Student: The target is a MobA-like NTP transferase domain-containing protein: MDDYASHSPLVGASRGFENSSGEYTLLLPCDTPFLSAEILLLLMELCVNRDAAVPRWPNDYIEPLQAVYRTRAALAASKKALNEGRMDMRSMIGNLKRVRYVSTIVLREIDPELRTFFNVNTPADLKMAELILEKER

The starting binder is a nanobody, numbered sequentially rather than by an antibody scheme: DVQLVESGGGVVQPGGSLRLSCVASGYPFGILLMGWYRQAPGKEREKVAHIIIGDRTKYADSAKGRFTISRDESKNTVYLQMNSLRPEDTAAYYCRAGYYDEDPFYWGQGTLVTVSS

Structure prediction before any mutation:
Amino acid sequence: MDDYASHSPLVGASRGFENSSGEYTLLLPCDTPFLSAEILLLLMELCVNRDAAVPRWPNDYIEPLQAVYRTRAALAASKKALNEGRMDMRSMIGNLKRVRYVSTIVLREIDPELRTFFNVNTPADLKMAELILEKER
Amino acid sequence: DVQLVESGGGVVQPGGSLRLSCVASGYPFGILLMGWYRQAPGKEREKVAHIIIGDRTKYADSAKGRFTISRDESKNTVYLQMNSLRPEDTAAYYCRAGYYDEDPFYWGQGTLVTVSS
């Protein structure tokens, strides 16, 4: 049964982790037409041997829906948060041990206008795009 | 205390080559991005190239095909091989390093490159 009524990004992320077969899962936000492949690849590199690689702004705002997670750890963390009645992505991230935050100031060297984080302002059912990520270089 | 020390600048004729080096010390781990910038007299400082973890590189259009950025991770050193130099490449060249989890970037003192007949 799908918990349709919640409309929570955490519920969607949890289902994405559950359905992912890769060791790492890349979350992507809906309606971001200027995604930077270079930033996504960097986040995947930075998540190696970590539970998450999450962009963070100087004011401590984070981009948890454009981030890479270790699939099994994130699934467990998301289920724990949901079982405790928490519906936000920060609660899931707080249950992870080895989180690497990635400064948007450094990301500006790759994408000077940070267009990768530009969202189209539409009413959003945040939909998780699921990519099976394999570490191949 | 992070220090970036550039070397390899000098005077060269058009068509010549130079190799710049930048050694980072004082914080040998956690550097995500190292790069080269340049500033010609009377102009704004501009990016030339950068290299990030996984040896991914990006070049300004003015550098593509002539300059190569590389690094030796064991020595925390980044290099800029500059070939087919032109008079418009004359500038002070600066090394820059940024960390994935810190706001401040670090700059070197610069090394001067002069391309003239």
């Amino acid at each position: 049964m799908d918990d349709y009524a919640s409309h929570s990004p955490l519920v969607g992320a949890s289902r994405g982790f559950e359905n992912s077969s890769g060791e790492y899962t890349l979350l992507l936000p809906c309606d971001t037409p200027f995604l930077s492949a270079e930033i996504l690849l960097l986040l995947m590199e930075l998540c190696v041997n970590r539970d998450a690689a999450v962009p963070r702004w100087p004011n401590d705002y984070i981009e948890p829906l454009q981030a890479v997670y270790r699939t099994r750890a994130a699934l467990a963390a998301s289920k724990k948060a949901l079982n405790e009645g928490r519906m936000d992505m920060r609660s899931m991230i707080g249950n992870l041990k080895r989180v690497r935050y990635v400064s948007t100031i450094v990301l500006r060297e790759i994408d000077p206008e940070l267009r990768t984080f530009f969202n189209v302002n539409t009413p959003a059912d945040l939909k998780m795009a699921e990519l099976i990520l394999e570490k191949e270089r | 205390d992070v220090q970036l020390v550039e070397s390899g600048g000098g005077v060269v004729q058009p068509g010549g080559s130079l190799r710049l080096s930048c050694v980072a010390s004082g914080y040998p781990f956690g550097i995500l991005l190292m790069g080269w910038y340049r500033q010609a007299p009377g102009k704004e400082r501009e990016k030339v190239a950068h290299i990030i973890i996984g040896d991914r590189t990006k070049y300004a259009d003015s550098a593509k095909g002539r300059f190569t950025i590389s690094r030796d991770e064991s020595k925390n050193t980044v290099y800029l091989q500059m070939n087919s130099l032109r008079p418009e490449d004359t500038a002070a060249y600066y090394c820059r390093a940024g960390y994935y989890d810190e706001d401040p970037f670090y700059w070197g003192q610069g090394t001067l490159v002069t391309v003239s007949s």

Where do they meet?

Tutor: On a largely helical part of the target. Leu41, Leu42, Leu46, Ile105, Val106 and Ile110 offer hydrophobic surface, alongside the acidic Glu38, Glu45 and Glu109. Strand residues Arg100 to Ser103 and the loop residue Pro58 complete the site. The structures and binding effects are all computed, not measured, and may be mistaken.

Student: Each mutant alters the baseline, the best binder so far. Should I expect Ile52→Thr with Phe105→Leu to leave binding intact, or change it?

Tutor: Change it, for the better, in the prediction. In CDR3, Leu105 covers the same target residues as the phenylalanine: Ile105, Val106 and Glu109. In CDR2, Ile52 rested on the target's Leu42, which the smaller threonine only grazes. The binder's Lys47 also loses its salt bridge to target Glu109, so the contacts don't explain the gain. Both mutations enter the baseline.

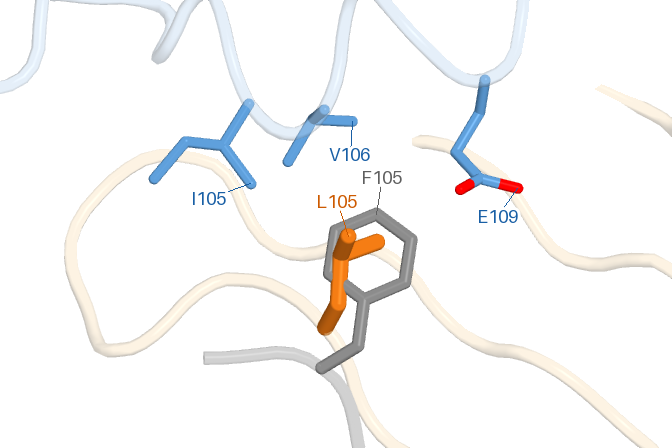
Phe105→Leu beside target Ile105, Val106 and Glu109, with the old side chain gray, the new one orange and the target's residues blue. Only one of the repeated predictions is pictured each time, with dashes for its possible hydrogen bonds; some don't hold up in repeat predictions, and the text doesn't count them.

Student: If we swap in Ile53→Val and Leu105→Phe, does the binder hold on any differently?

Tutor: Yes, it is predicted to lose hold. CDR2's Ile53 lay against target Leu46, while the shorter valine just brushes Leu42. Phe105 keeps the leucine's partners and the binder's Lys47 salt bridge returns, but its His50 loses a hydrogen bond to target Glu38. Either mutation could be responsible, and the baseline stays.

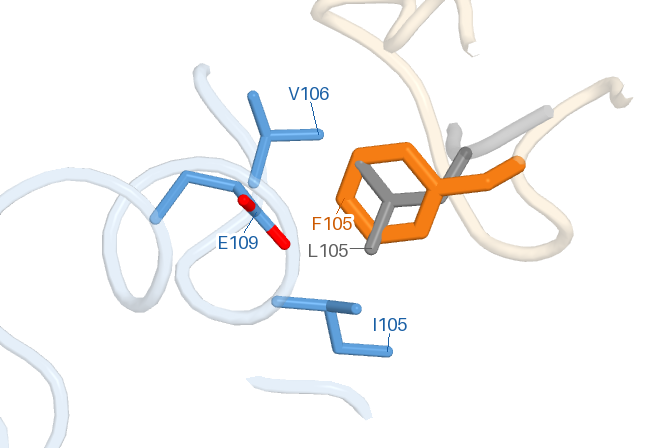
Leu105→Phe with target Ile105, Val106 and Glu109.

Student: I only have budget for mutants that improve binding. Does Leu33→Ser with Gly54→Phe qualify?

Tutor: It doesn't; predicted binding drops sharply, and no reliable complex emerges. CDR1's Leu33 sat against target Glu109 and Ile110, and CDR2's Gly54 skimmed Glu45. Serine may give up useful hydrophobic contact, or phenylalanine may be too large there.

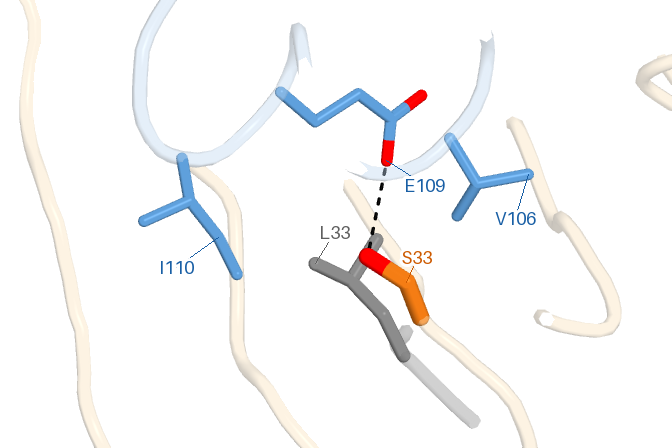
Leu33→Ser near target Val106, Glu109 and Ile110.

Student: Would Ile53→Arg with Tyr100→Gln change binding?

Tutor: Yes, much for the worse as modelled, leaving the binder's placement uncertain. Ile53 contacted target Leu46, and CDR3's Tyr100 lay along the target's Arg100. Replacing a hydrocarbon and an aromatic ring with more polar side chains plausibly undermines that packing.

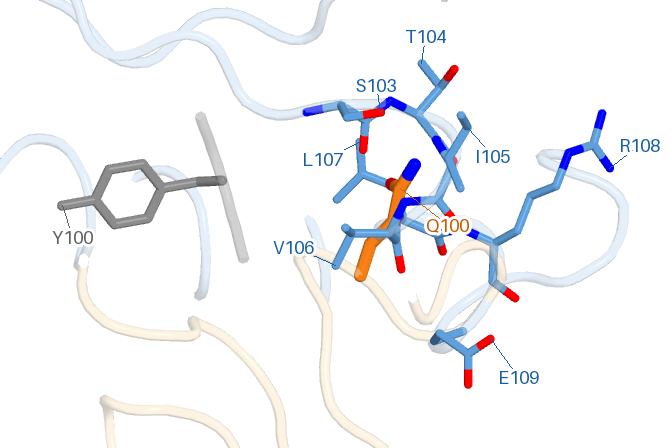
Tyr100→Gln, with the mutant laid onto the earlier design's pose, shown with target Ser103 through Glu109.

Student: Does the binder hold on differently with Leu32→Tyr and Gly98→Asn?

Tutor: Yes, its predicted hold is far weaker, with no dependable binding position. CDR1's Leu32 nestled among target Leu42, Leu46 and Val106, and CDR3's Gly98 grazed Val106. Both replacements are larger, so crowding is possible. Glycine also allows backbone shapes that other residues find costly.

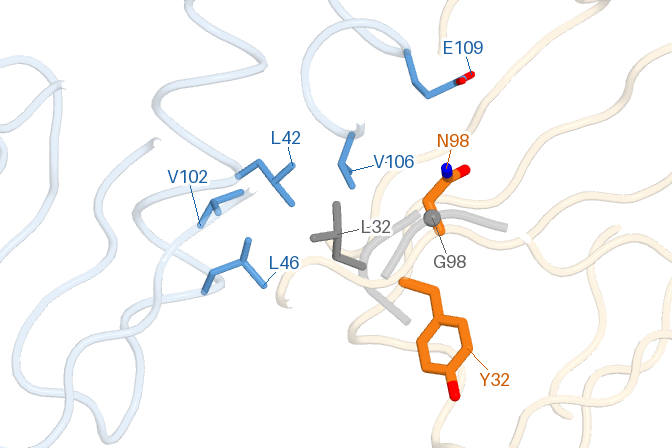
Leu32→Tyr and Gly98→Asn around target Leu42, Leu46 and Val106.

Student: Does Thr52→Val with Tyr100→Arg earn a place in my budget?

Tutor: It doesn't; computed binding goes down. Val52 settles against target Ile110, which threonine only brushed. The new arginine still lies along the target's own Arg100, but that brings two positive charges together, a likely penalty. The binder's Ile53 also slips off target Leu46.

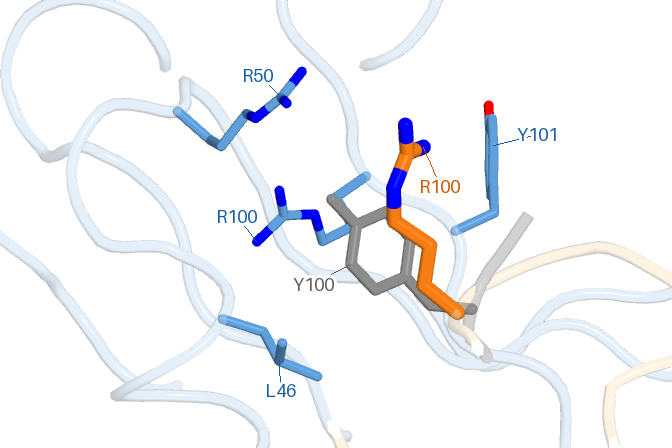
Tyr100→Arg near target Leu46, Arg50, Arg100 and Tyr101.

Student: Should I expect Leu33→Ala with Asp101→Gly to leave binding intact?

Tutor: No, expect a large loss, with no trustworthy model of the complex. Alanine probably cannot fill the leucine's place against target Glu109 and Ile110. CDR3's Asp101 had only faint contact with the target's Tyr101, though glycine there could loosen the loop.

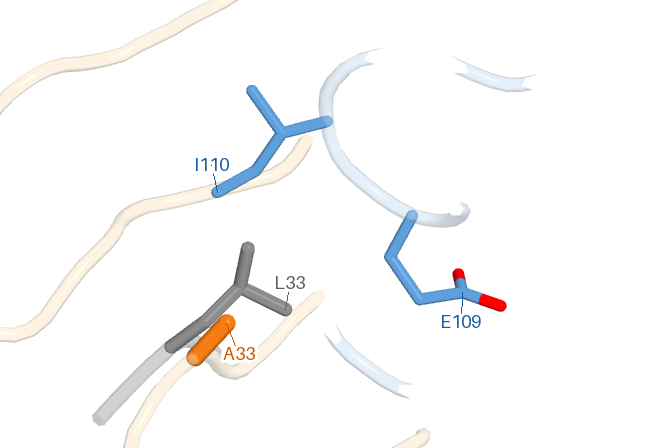
Leu33→Ala beside target Glu109 and Ile110.

Student: If we swap in Leu33→Pro and Pro104→Asp, is the hold any different?

Tutor: Yes, the binder is predicted to lose much of it, and its position is unresolved. Proline at 33 shortens the side chain facing target Glu109 and Ile110 and constrains the backbone. In CDR3, the aspartate replaces a ring that rested on target Ile105 and Val106. This pair alone can't tell us which matters.

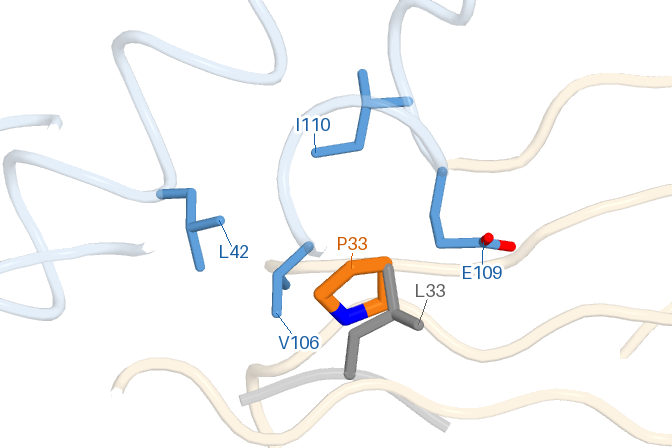
Leu33→Pro among target Leu42, Val106, Glu109 and Ile110.

Student: Is Leu33→Phe with Gly98→Asp worth paying for?

Tutor: No; predicted binding falls steeply, again without a credible complex. Phenylalanine is hydrophobic but may fit poorly against target Glu109 and Ile110, while aspartate adds bulk and charge near Val106. Small and large replacements for Leu33 have now fared badly, though always alongside another mutation.

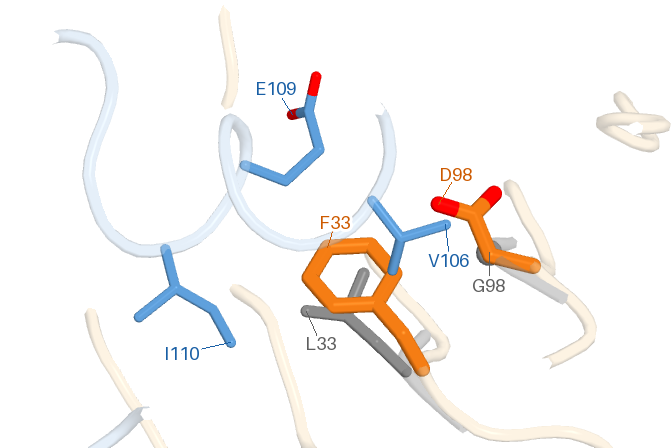
Leu33→Phe and Gly98→Asp with target Val106, Glu109 and Ile110.

Student: Do Gly54→Asn and Pro104→Asp together leave binding intact, or change it?

Tutor: They change it, for the better, in the model. Where glycine only skimmed target Glu45, Asn54 lies against Leu42 and Glu45 and hydrogen-bonds to the Leu41 backbone. Asp104 gives up the proline's contacts, but its neighbours gain: binder Glu102 makes a backbone hydrogen bond to target Ser103, and binder Asp103 reaches target Pro58. The binder's Thr52 also meets target Leu42.

Removing proline may let CDR3 settle differently. Since Asp104 is tolerated here, Pro33 looks the likelier cause of that earlier loss. This mutant becomes the baseline.

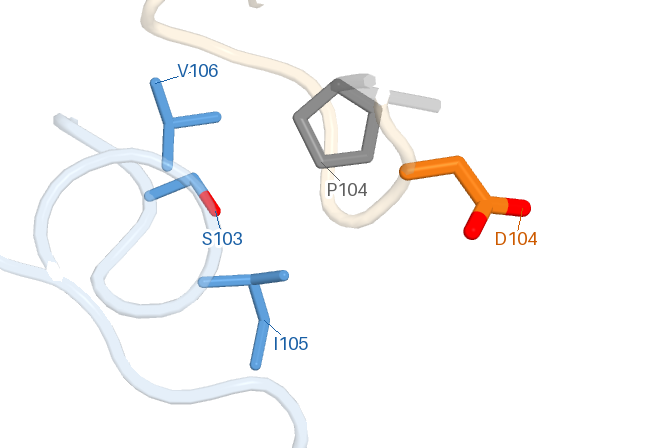
Pro104→Asp near target Ser103, Ile105 and Val106.

Student: With Tyr100→Arg and Asp101→Met, does it hold on differently?

Tutor: Yes, far more weakly by prediction. The tyrosine touched target Leu46, hydrogen-bonded to Arg100 and paired backbones with Ser103. Arginine keeps only the contact with the target's Arg100, probably at the cost of repulsion. Met101 removes a nearby negative charge and finds no lasting partner. The contacts just gained by binder Thr52, Glu102 and Asp103 disappear too.

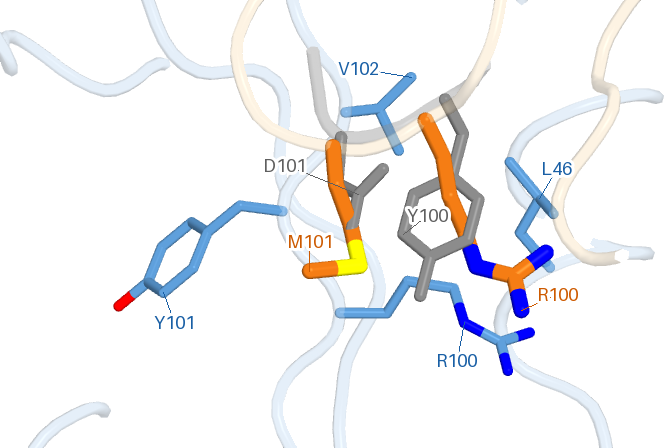
Tyr100→Arg and Asp101→Met with target Leu46, Arg100, Tyr101 and Val102.

Student: Does Arg96→His with Asp103→Leu qualify as an improvement?

Tutor: It doesn't; modelled binding declines. CDR3's Arg96 formed a salt bridge with target Glu109, and the mostly neutral histidine offers a hydrogen bond instead. Leu103 still touches target Pro58 but loses the aspartate's contact with Ile105 and hydrogen bond to Ser103. Fresh contacts from binder Tyr37 and Arg56 apparently don't compensate.

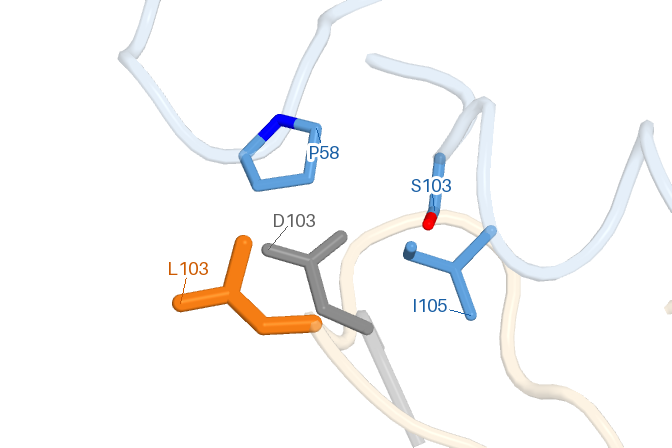
Asp103→Leu with target Pro58, Ser103 and Ile105.

Student: What should I expect from Asp103→Ser with Leu105→Lys?

Tutor: A predicted change for the worse. Neither new residue stays in contact with the target. Serine gives up the aspartate's contacts with target Pro58, Ser103 and Ile105. Lysine leaves Ile105, Val106 and Glu109, perhaps because its charged tip prefers water to that partly hydrophobic patch. The binder's Lys58 gains a hydrogen bond to the target's Ile110 backbone, seemingly too little in return.

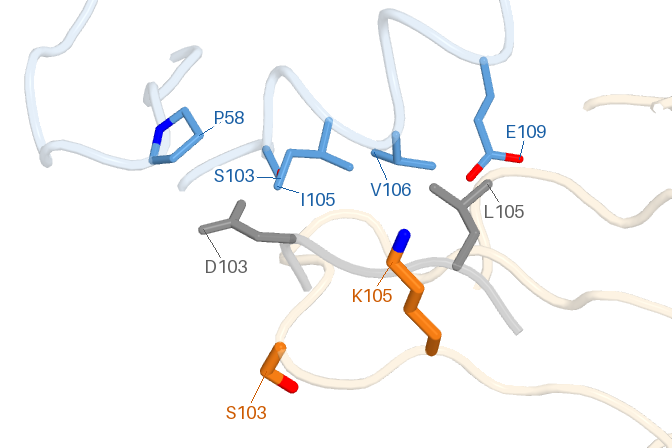
Leu105→Lys and Asp103→Ser with target Pro58, Ser103, Ile105, Val106 and Glu109.

Student: If we swap in Thr52→Phe and Gly98→Asp, does the hold change?

Tutor: Yes, it is expected to weaken greatly, and no convincing complex forms. A phenyl ring may not fit where Thr52 met target Leu42. This is also another large loss involving Gly98, suggesting that the spot beside target Val106 needs glycine's small size or flexibility, though no mutant tests that alone.

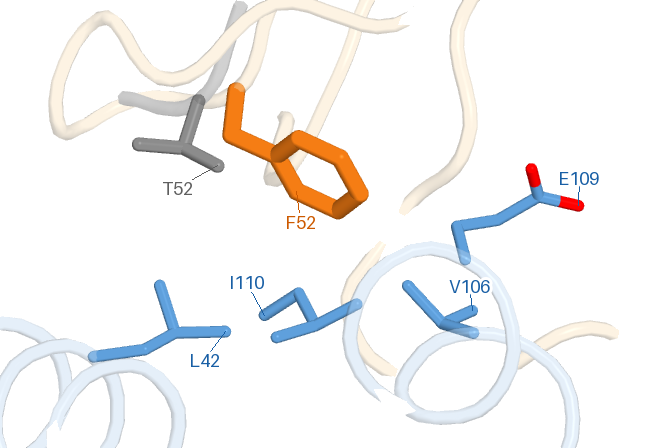
Thr52→Phe near target Leu42, Val106, Glu109 and Ile110.

Student: Would Tyr99→Asn with Glu102→Thr make my budget?

Tutor: It qualifies; predicted binding goes up. Both sit in CDR3, and neither grips the target. Asn99 brushes target Ser103 and, like the tyrosine, Val106, while Thr102 loses the backbone hydrogen bond to Ser103. The benefit may be indirect: binder Tyr100 now reaches target Leu42 and Val106, which binder Leu32 leaves. Binder Asn54 hydrogen-bonds to target Glu45, although Thr52 comes off target Leu42. Both mutations carry forward.

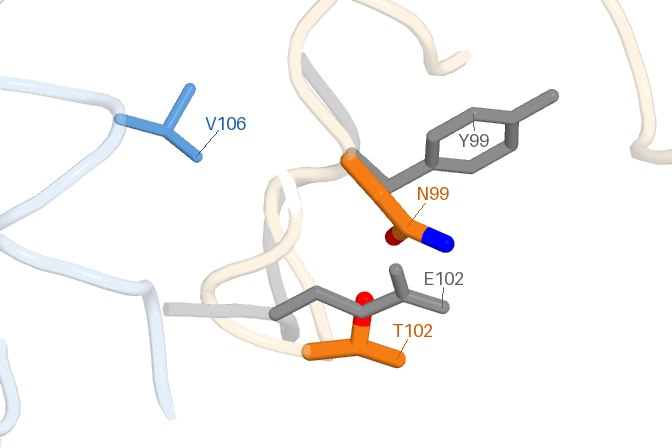
Glu102→Thr and Tyr99→Asn near target Val106.

Student: Should Ile53→Val with Asn54→Gly leave binding intact, or change it?

Tutor: Leave it about intact, the prediction says. Valine keeps target Leu46 but loses the isoleucine's contacts with Leu42 and Glu45, and glycine gives up the hydrogen bond to Glu45. Those contacts seem dispensable here, which cautions against crediting Asn54 for the earlier gain. The baseline stays.

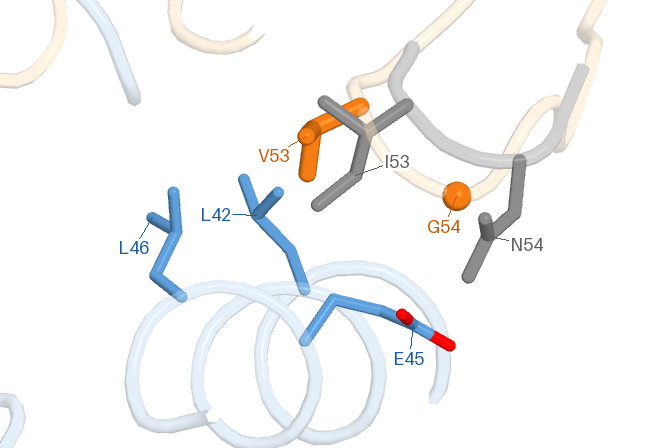
Ile53→Val and Asn54→Gly with target Leu42, Glu45 and Leu46.

Student: Does the binder hold on differently with Thr102→Ile and Asp104→Pro?

Tutor: Yes, it loses a great deal of hold in the model. Ile102 grazes target Val106, where threonine had no lasting contact, and Pro104 loses the aspartate's faint touch on Val106. Binder Ile53 also leaves target Glu45. Such small changes hardly explain the drop; proline may restrict the shape of CDR3.

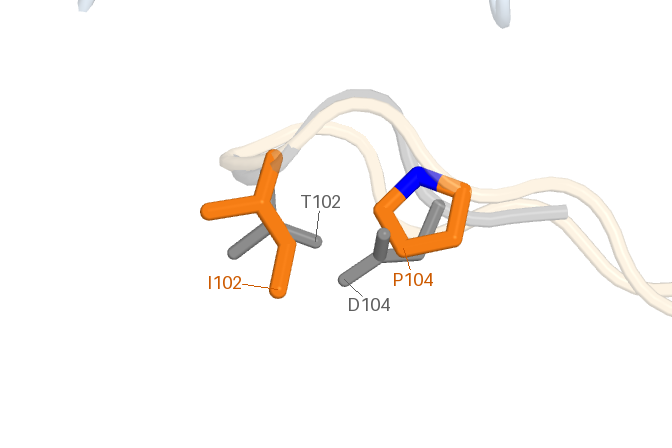
Thr102→Ile and Asp104→Pro, with no target residue close enough to be drawn.

Student: Which design comes out best overall?

Tutor: The one carrying Ile52→Thr, Gly54→Asn, Tyr99→Asn, Glu102→Thr, Pro104→Asp and Phe105→Leu. It is predicted to bind far better than the start, with a confidently modelled interface: DVQLVESGGGVVQPGGSLRLSCVASGYPFGILLMGWYRQAPGKEREKVAHITINDRTKYADSAKGRFTISRDESKNTVYLQMNSLRPEDTAAYYCRAGNYDTDDLYWGQGTLVTVSS

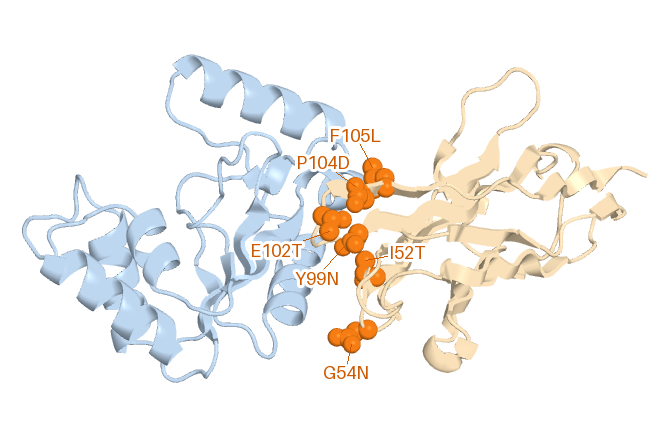
The whole final complex, with the target pale blue, the binder pale orange and side chains that differ from the start as orange spheres.

Student: So what does this target want from a binder?

Tutor: The predictions favor hydrophobic packing bordered by matched charges, though paired mutations leave each residue's share uncertain. The binder's Leu33 and Leu105 cover target Val106 and Glu109, extending to Ile110 and Ile105 respectively. A branched hydrophobic residue at binder position 53 meets target Leu46. Binder Tyr100 spreads its ring over target Leu42, Leu46 and Val106 while its backbone pairs with Ser103.

Around that core, target Glu109 takes a salt bridge from the binder's Arg96 and hydrogen bonds from its framework residues Tyr37 and Lys47. Target Glu38 pairs with binder His50 and Lys58, target Arg100 with binder Asp101, and target Ser103 with binder Asp103.

In the binder, the predictions favor keeping Gly98, a modest side chain at 52, and small polar residues at 99, 102 and 104, which may help by shaping CDR3. They argue against replacing Leu33, adding bulk at 32 or 52, restoring proline at 104, or placing a positive charge at 100 or 105.